Designing a minibinder against inositol-phosphate phosphatase

This site on inositol-phosphate phosphatase poses a mixed chemical problem. A strand and its flanking loops offer backbone groups that need hydrogen-bond partners, while the neighbouring helices present a largely nonpolar surface with charged side chains nearby. A binder has to satisfy both at once. All structures and outcomes here are computed from models of the interface, not measured.

Target sequence: MASASAGLRGPRFDPPEAAAVYGIGAWRNGRRIKCSRTQTIEDSVLATGFPFRDFSFAGQYMPMLDDGIKRARGVRRMGAAALDLSWTACGRYDGYWEMGLAPWDVAAGTLILREAGGTCTDMHKLDPWPIGGRVVAGNHAIERALHDMIAPHLAKPG

Starting binder, 63 residues: MKTTVKYDKKTKTLTVSIDGKDVLSAPASDRGVRSRIVRVGDDVYLVKAVMDDDDVLASVTKL

Here is the predicted structure of the unmutated complex.
């Protein structure tokens, strides 16, 4: 099991394992990018989207959105998960969450965000890759804060 | 290892090169996600791009 650096502050120490992420970098329009350094939801511009493909998520999602709208500096939607994750990677958004996504909706954006120094995880924290389509993303501070914001509204994993 | 990622605003073309070899070249008008697994020398890389007319993003990961 790859070690987790959860709870560490400051620069991350990541071992260069063959199966681990050997980050070369992320670019937007030919320029090297990094995620933002914003520390709190209250200072954040967040991205999200309504899970229109599966309304069974609505009871969980709507309270999350209410919290986001009331707390963040802004909540935005660009129309595609890959773009929302990519804009998080370049610091235009500070964080992102969405439910009901297919794995292919998030795959490229997840890699780009991780190469930009961010993190992208499953809402239930059961899988280090969010292949189940319930995504939380951002720099490490905002990803943790988003998990805290959404956790009271999640149904039990099942 | 030298990775360069260039976006030519005139031609709207993304080019990713690893050690002087162009491993991905595509116009931004080809909207969507592109993936390439490429070998350069003894190393293998995963190159990903997300393309929209207004935004072109790329990542390079050594496998």
């Amino acid at each position: 099991m790859a070690s987790a650096s959860a709870g560490l502050r400051g620069p991350r120490f990541d071992p260069p394992e063959a199966a681990a992420v050997y980050g070369i970098g992320a670019w937007r329009n030919g320029r090297r990018i990094k995620c933002s350094r914003t520390q709190t939801i209250e200072d954040s511009v967040l991205a999200t989207g309504f899970p229109f493909r599966d309304f069974s998520f609505a009871g969980q999602y709507m309270p999350m959105l209410d919290d986001g709208i009331k707390r963040a500096r802004g909540v935005r939607r660009m129309g595609a998960a890959a773009l929302d994750l990519s804009w998080t990677a370049c610091g235009r958004y500070d964080g992102y969450w969405e439910m009901g996504l297919a794995p292919w909706d998030v795959a490229a954006g997840t890699l780009i965000l991780r190469e930009a120094g961010g993190t992208c995880t499953d809402m239930h924290k059961l899988d280090p890759w969010p292949i189940g389509g319930r995504v939380v993303a951002g720099n490490h501070a905002i990803e943790r804060a988003l998990h805290d914001m959404i956790a009271p509204h999640l149904a039990k994993p099942g | 290892m030298k990775t360069t990622v260039k976006y030519d605003k005139k031609t709207k073309t993304l080019t990713v090169s690893i050690d002087g070899k162009d491993v991905l070249s595509a116009p931004a008008s080809d909207r969507g996600v592109r993936s390439r697994i490429v070998r350069v020398g003894d190393d293998v890389y995963l190159v990903k791009a997300v393309m929209d007319d207004d935004d072109v993003l790329a990542s390079v990961t050594k496998l």

The binder's sixth strand, including Val56, Ala58 and Val60, pairs with the target's backbone from Ile24 to Asn29. Its fourth and fifth strands face the target helix carrying Ala108 and Ile112. Each mutant is made from the best design so far and compared with it.

One would expect V5S/S59M to bind more weakly than the starting design. Binder Val5 rests on the target's Trp27, and Ser59 on its Ile112 and Glu115. The mutant has no reliable pose, so lost nonpolar contact at 5 and crowding at 59 are only possible explanations.

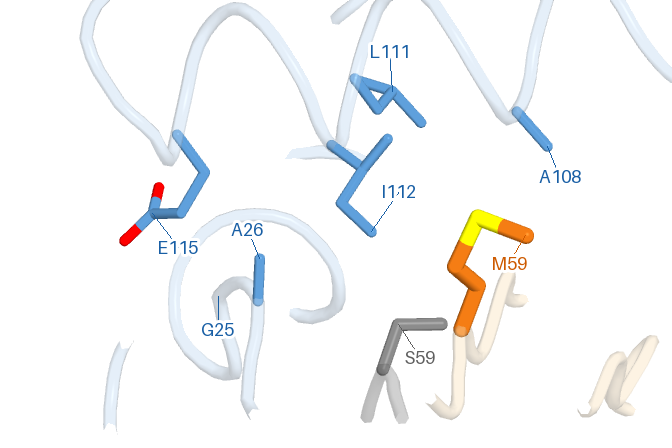
S59M near the target's Ile112 and Glu115, with the old side chain gray, the new one orange and target residues blue. Here and below, any dashes link polar atoms that lie close in one sampled model; the text counts only contacts that most of the models share.

With K48M/S59V, affinity will probably decrease. Binder Lys48 lies against the target's Ala108 and Leu111, which should suit methionine, but Ser59 also grows, and the model cannot place the mutant with confidence.

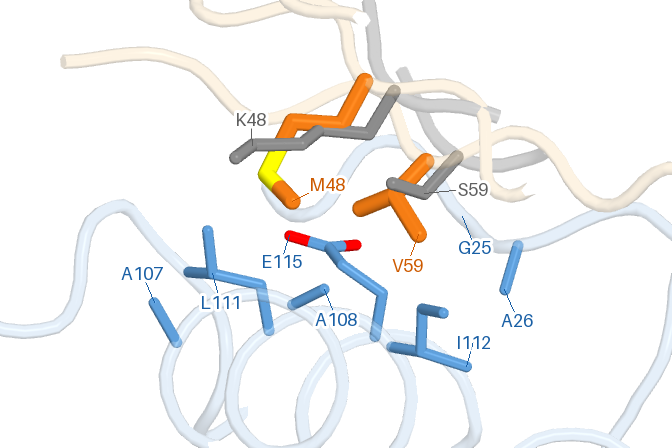
S59V and K48M with the target's Ala108, Leu111, Ile112 and Glu115.

For Y7F/D55S/V60A, the prediction is weakened binding. Binder Tyr7 touches the target's Asn29, Asp55 forms a salt bridge with its Arg28 and a hydrogen bond to its Trp87, and Val60 covers its Ile24 and Trp27. Serine cannot keep the salt bridge and alanine covers less surface. No dependable pose emerges.

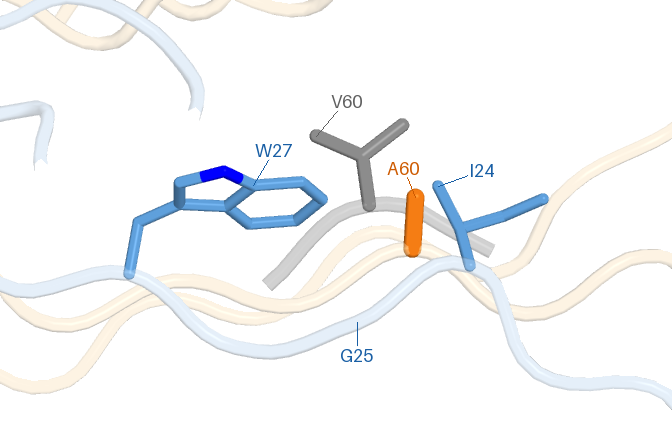
V60A beside the target's Ile24, Gly25 and Trp27.

The K48R/D55W/K62V change is predicted to hurt binding. It keeps a positive charge at binder position 48, removes the acidic partner of the target's Arg28, and shortens Lys62, which lies on the target's Ile24. The pose is uncertain, and no single replacement can be blamed.

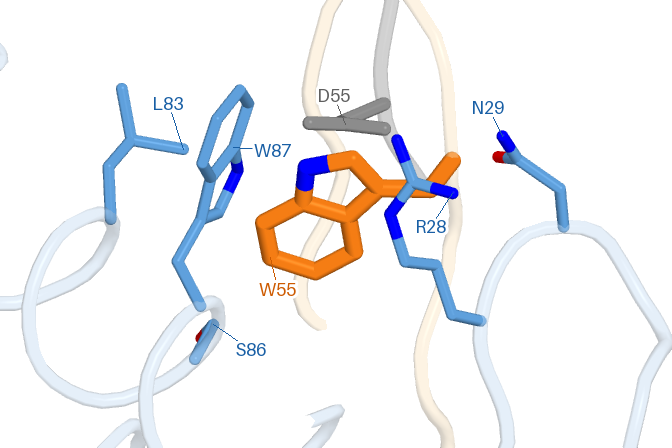
D55W near the target's Arg28 and Trp87, with the mutant laid onto the earlier design's pose.

M1Q/V50F/V60Y should bind less tightly. Binder Met1 and Val60 rest on the target's Ile24, and Val50 on its Ala108 and Ile112. Aromatic rings may be too bulky for these valine sites, although without a trustworthy pose that remains a guess.

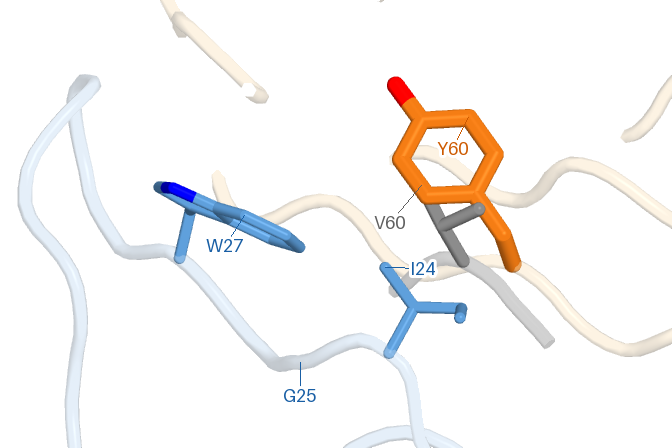
V60Y near the target's Ile24 and Trp27, with the mutant laid onto the earlier design's pose.

Given K6L/V60A, affinity is likely to fall, and again the binder finds no clear placement. Its Lys6 only grazes the target's Gly30, so suspicion falls on trimming Val60, which lies over the target's Ile24 and Trp27.

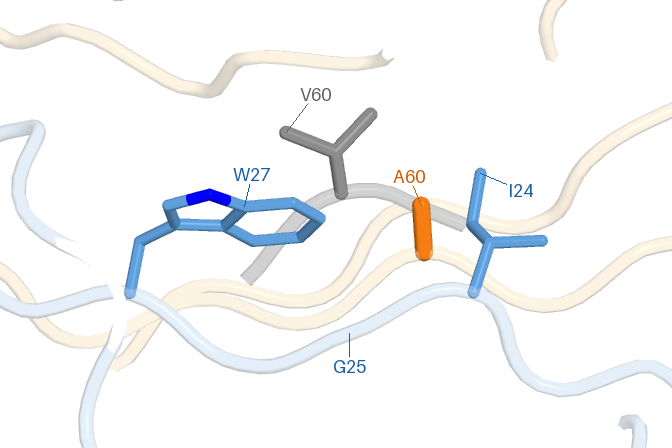
V60A with the target's Ile24, Gly25 and Trp27.

The computed verdict on T3V/K48V is greatly improved binding, making it the best design so far. Binder Val3 keeps the target's Trp27 but leaves its Ile24. Val48 keeps the target's Ala108 and trades Leu111 for Leu8 and Ile112. Binder Tyr45, Asp52 and Ser59 now reach the target's Ile24, Leu83 and Ala26, respectively, though Val60 loses its backbone hydrogen bond to Ile24. Both replacements put a nonpolar, strand-favouring residue against nonpolar surface, plausibly reducing the cost of shedding water. They share the credit, and both carry forward.

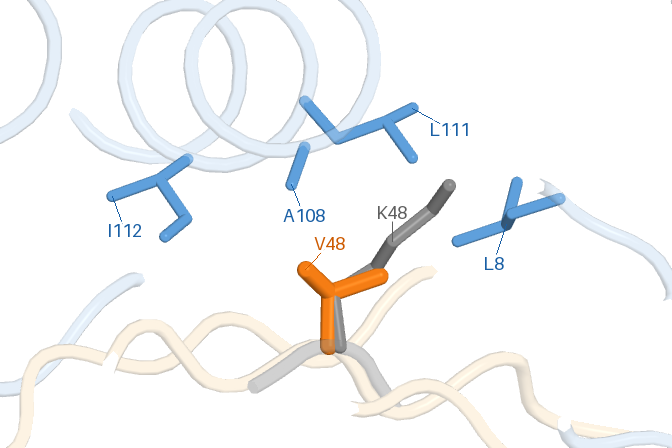
K48V among the target's Leu8, Ala108, Leu111 and Ile112, with the old binder laid onto the new pose.

V33F/S59I is expected to hurt binding badly. Binder Val33 meets the target's Ala108, while Ser59 fits among its Ala26, Ile112 and Glu115. Both side chains grow and the pose becomes unreliable, suggesting little spare room at one or both.

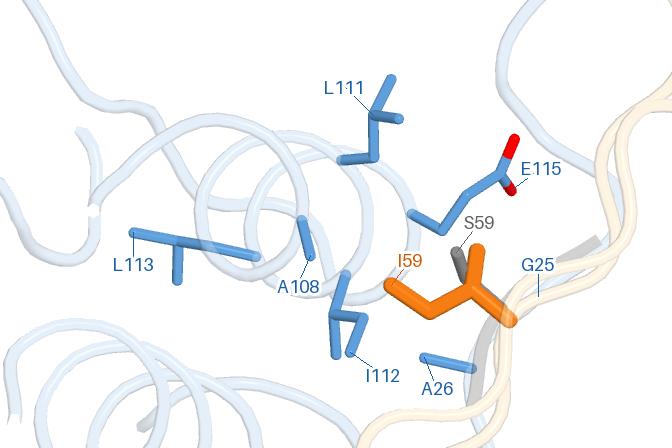
S59I near the target's Ala26, Ile112 and Glu115, with the mutant laid onto the earlier design's pose.

One would expect V48F/S59F to bind far more weakly. These binder positions both already touch the target's Ile112, and the model finds no convincing arrangement with rings there. Being hydrophobic is probably not enough if a side chain cannot fit.

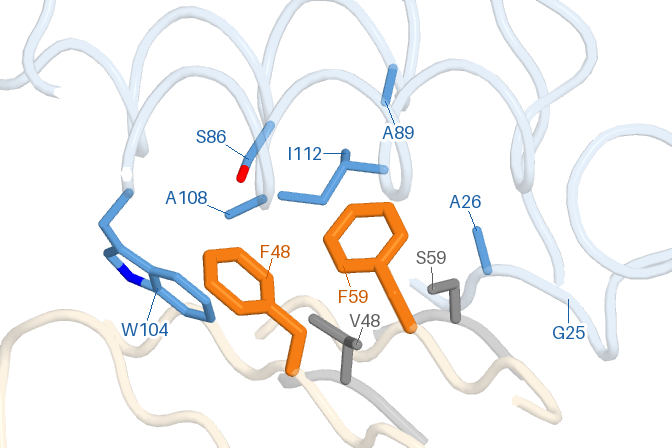
S59F and V48F with the target's Ala26, Ala108 and Ile112.

With V48S/D54L/L57A, predicted affinity drops sharply. The pose shifts, and binder Ser48 retains only the target's Ala108. Ala57 keeps the target's Arg28 and meets Ile112, but loses the leucine's contacts with Ser86 and Cys90. Binder position 54 skims the target's Asn29 either way. Despite some new contacts elsewhere, the smaller side chains likely leave the interface underfilled.

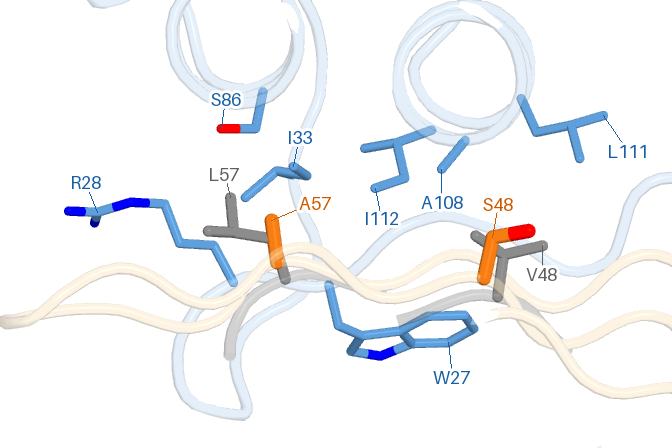
L57A and V48S near the target's Arg28, Ser86, Ala108 and Ile112.

For L46M/D52L, the prediction is improved binding, and it becomes the best design so far. Binder Leu52 keeps the aspartate's contact with the target's Leu83 and adds Ala82, a sensible nonpolar match. Binder Met46 gives up the target's Leu8 and just brushes its Leu111. The contacts point toward position 52, but neither replacement is tested alone.

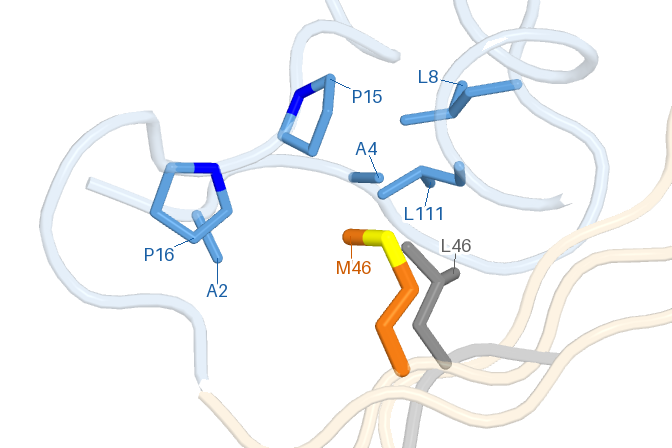
L46M near the target's Leu8 and Leu111.

The S35V/V48T/D54Q change is modelled as hurting binding. Binder Ser35 and Val48 touch the target's Phe13 in the best design so far, and neither replacement does. Thr48 keeps valine's shape and its contact with the target's Ala108, but brings a hydroxyl to nonpolar surroundings, a possible cost. Binder Gln54 stays peripheral.

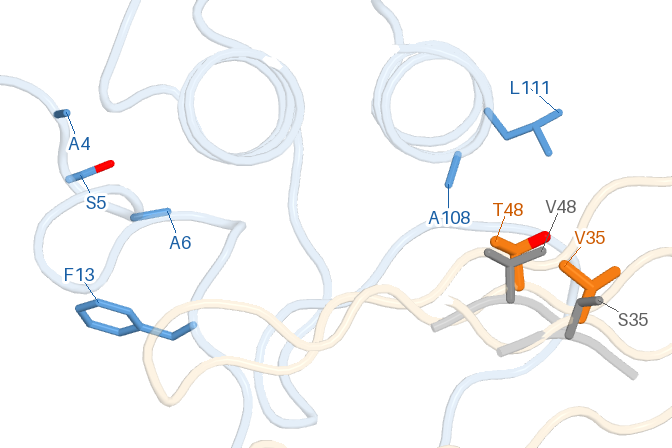
V48T and S35V near the target's Phe13 and Ala108.

L57T/K62I should bind much less tightly. Binder Leu57 spans the target's Arg28, Ser86 and Ile112, a space that threonine probably cannot fill. Binder Lys62 bonds to the target's Val21 through its backbone, which isoleucine could in principle preserve. The mutant's placement is unresolved.

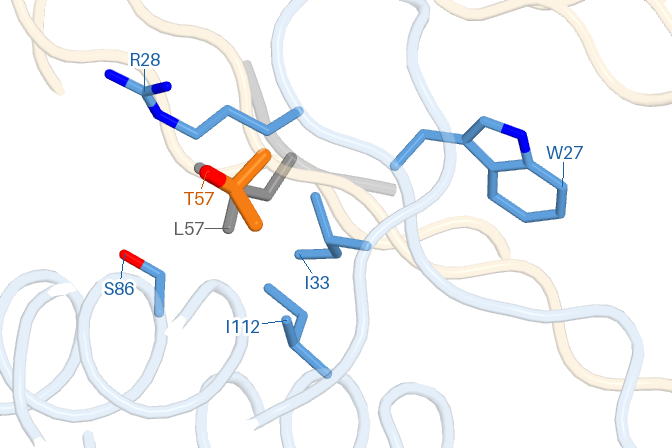
L57T beside the target's Arg28, Ser86 and Ile112.

Given V56T/S59N, affinity will probably fall steeply, and no credible pose appears. Binder Val56 bonds to the target's Asn29 through backbone atoms that threonine retains. Asn59 again adds bulk by the target's Ala26 and Ile112, hinting that size matters there whatever the polarity.

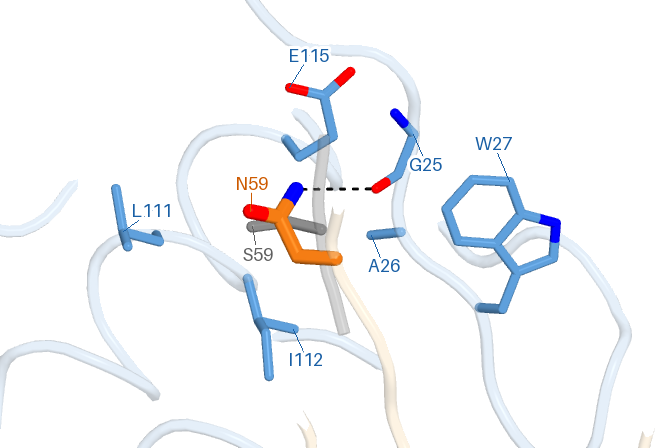
S59N near the target's Ala26, Ile112 and Glu115.

The computed verdict on V33P/L63W is greatly weakened binding. Binder Trp63 extends the leucine's contact with the target's Pro16 to Pro15, Ala20 and Leu111, while Pro33 keeps the target's Ala108 and loses Phe13. These contacts do not explain so large a loss. Proline lacks a backbone NH and may disturb the binder's fourth strand.

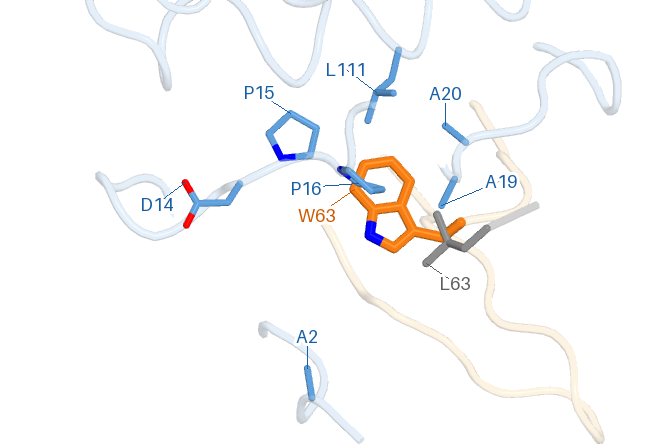
L63W among the target's Pro15, Pro16, Ala20 and Leu111.

L14S/V33L is predicted to hurt binding severely, and its pose is in doubt. Binder Leu14 hardly reaches the target's Asn29 and Gly30, so serine may instead upset the binder's own fold. Leucine may also fit less well than Val33 against the target's Phe13 and Ala108.

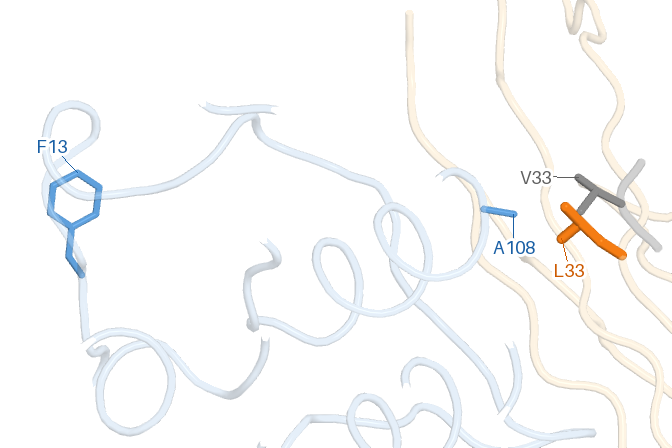
V33L beside the target's Phe13 and Ala108.

One would expect L52D/L57F/S59A to bind more tightly, so it becomes the best design so far. Binder Phe57 keeps the target's Arg28, Ser86 and Ile112 and adds Ile33, Trp87 and Cys90, apparently filling a space that leucine only partly occupies. Binder Ala59 keeps serine's neighbours without adding bulk. Position 52 returns to aspartate and gives up the target's Ala82, so leucine there is not essential. The ring is an appealing explanation, but its effect is not isolated.

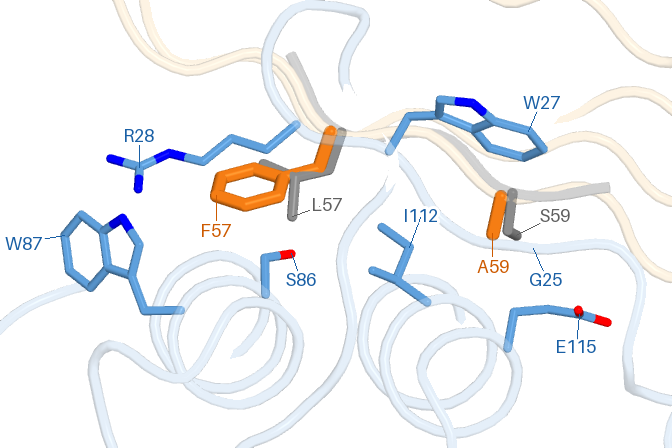
L57F and S59A with the target's Arg28, Ser86, Trp87, Ile112 and Glu115.

This mutant is the best overall, with a confidently modelled interface and much stronger predicted binding than the start. It carries T3V/L46M/K48V/L57F/S59A.

Final binder: MKVTVKYDKKTKTLTVSIDGKDVLSAPASDRGVRSRIVRVGDDVYMVVAVMDDDDVFAAVTKL

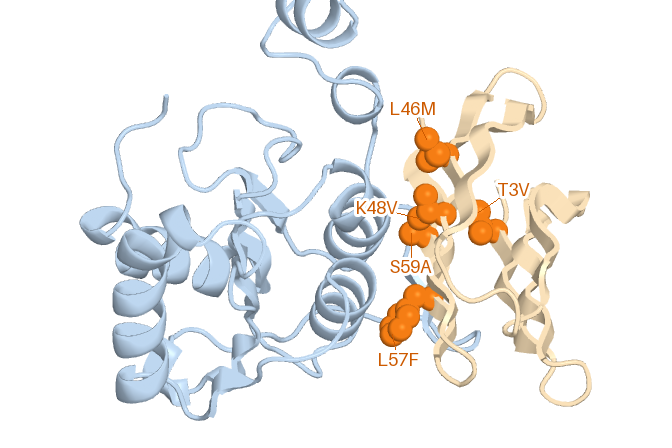
The final complex, with the target pale blue, the binder pale orange and side chains that differ from the start as orange spheres.

The predictions favour a binder strand that pairs with the target's backbone at Val21, Gly25, Trp27 and Asn29, with side chains sized to the surface alongside. Binder position 57 suits a large hydrophobic residue, such as phenylalanine, reaching the target's Trp87 and Cys90. Position 59 suits alanine or serine. Compact valines at 33, 48 and 50 cover the target's Ala108, Leu111 and Ile112, while those at 3, 5 and 60 cover its Ile24 and Trp27. Binder Asp55 supplies a charge partner for the target's Arg28, and Thr61 a hydrogen bond to its Glu115.

The predictions argue against enlarging binder position 59, shrinking 57, removing the acid at 55, or exchanging the valines at 33, 48, 50 and 60 for the alternatives tried. Because every mutant combines replacements, these preferences are inferences from recurring patterns.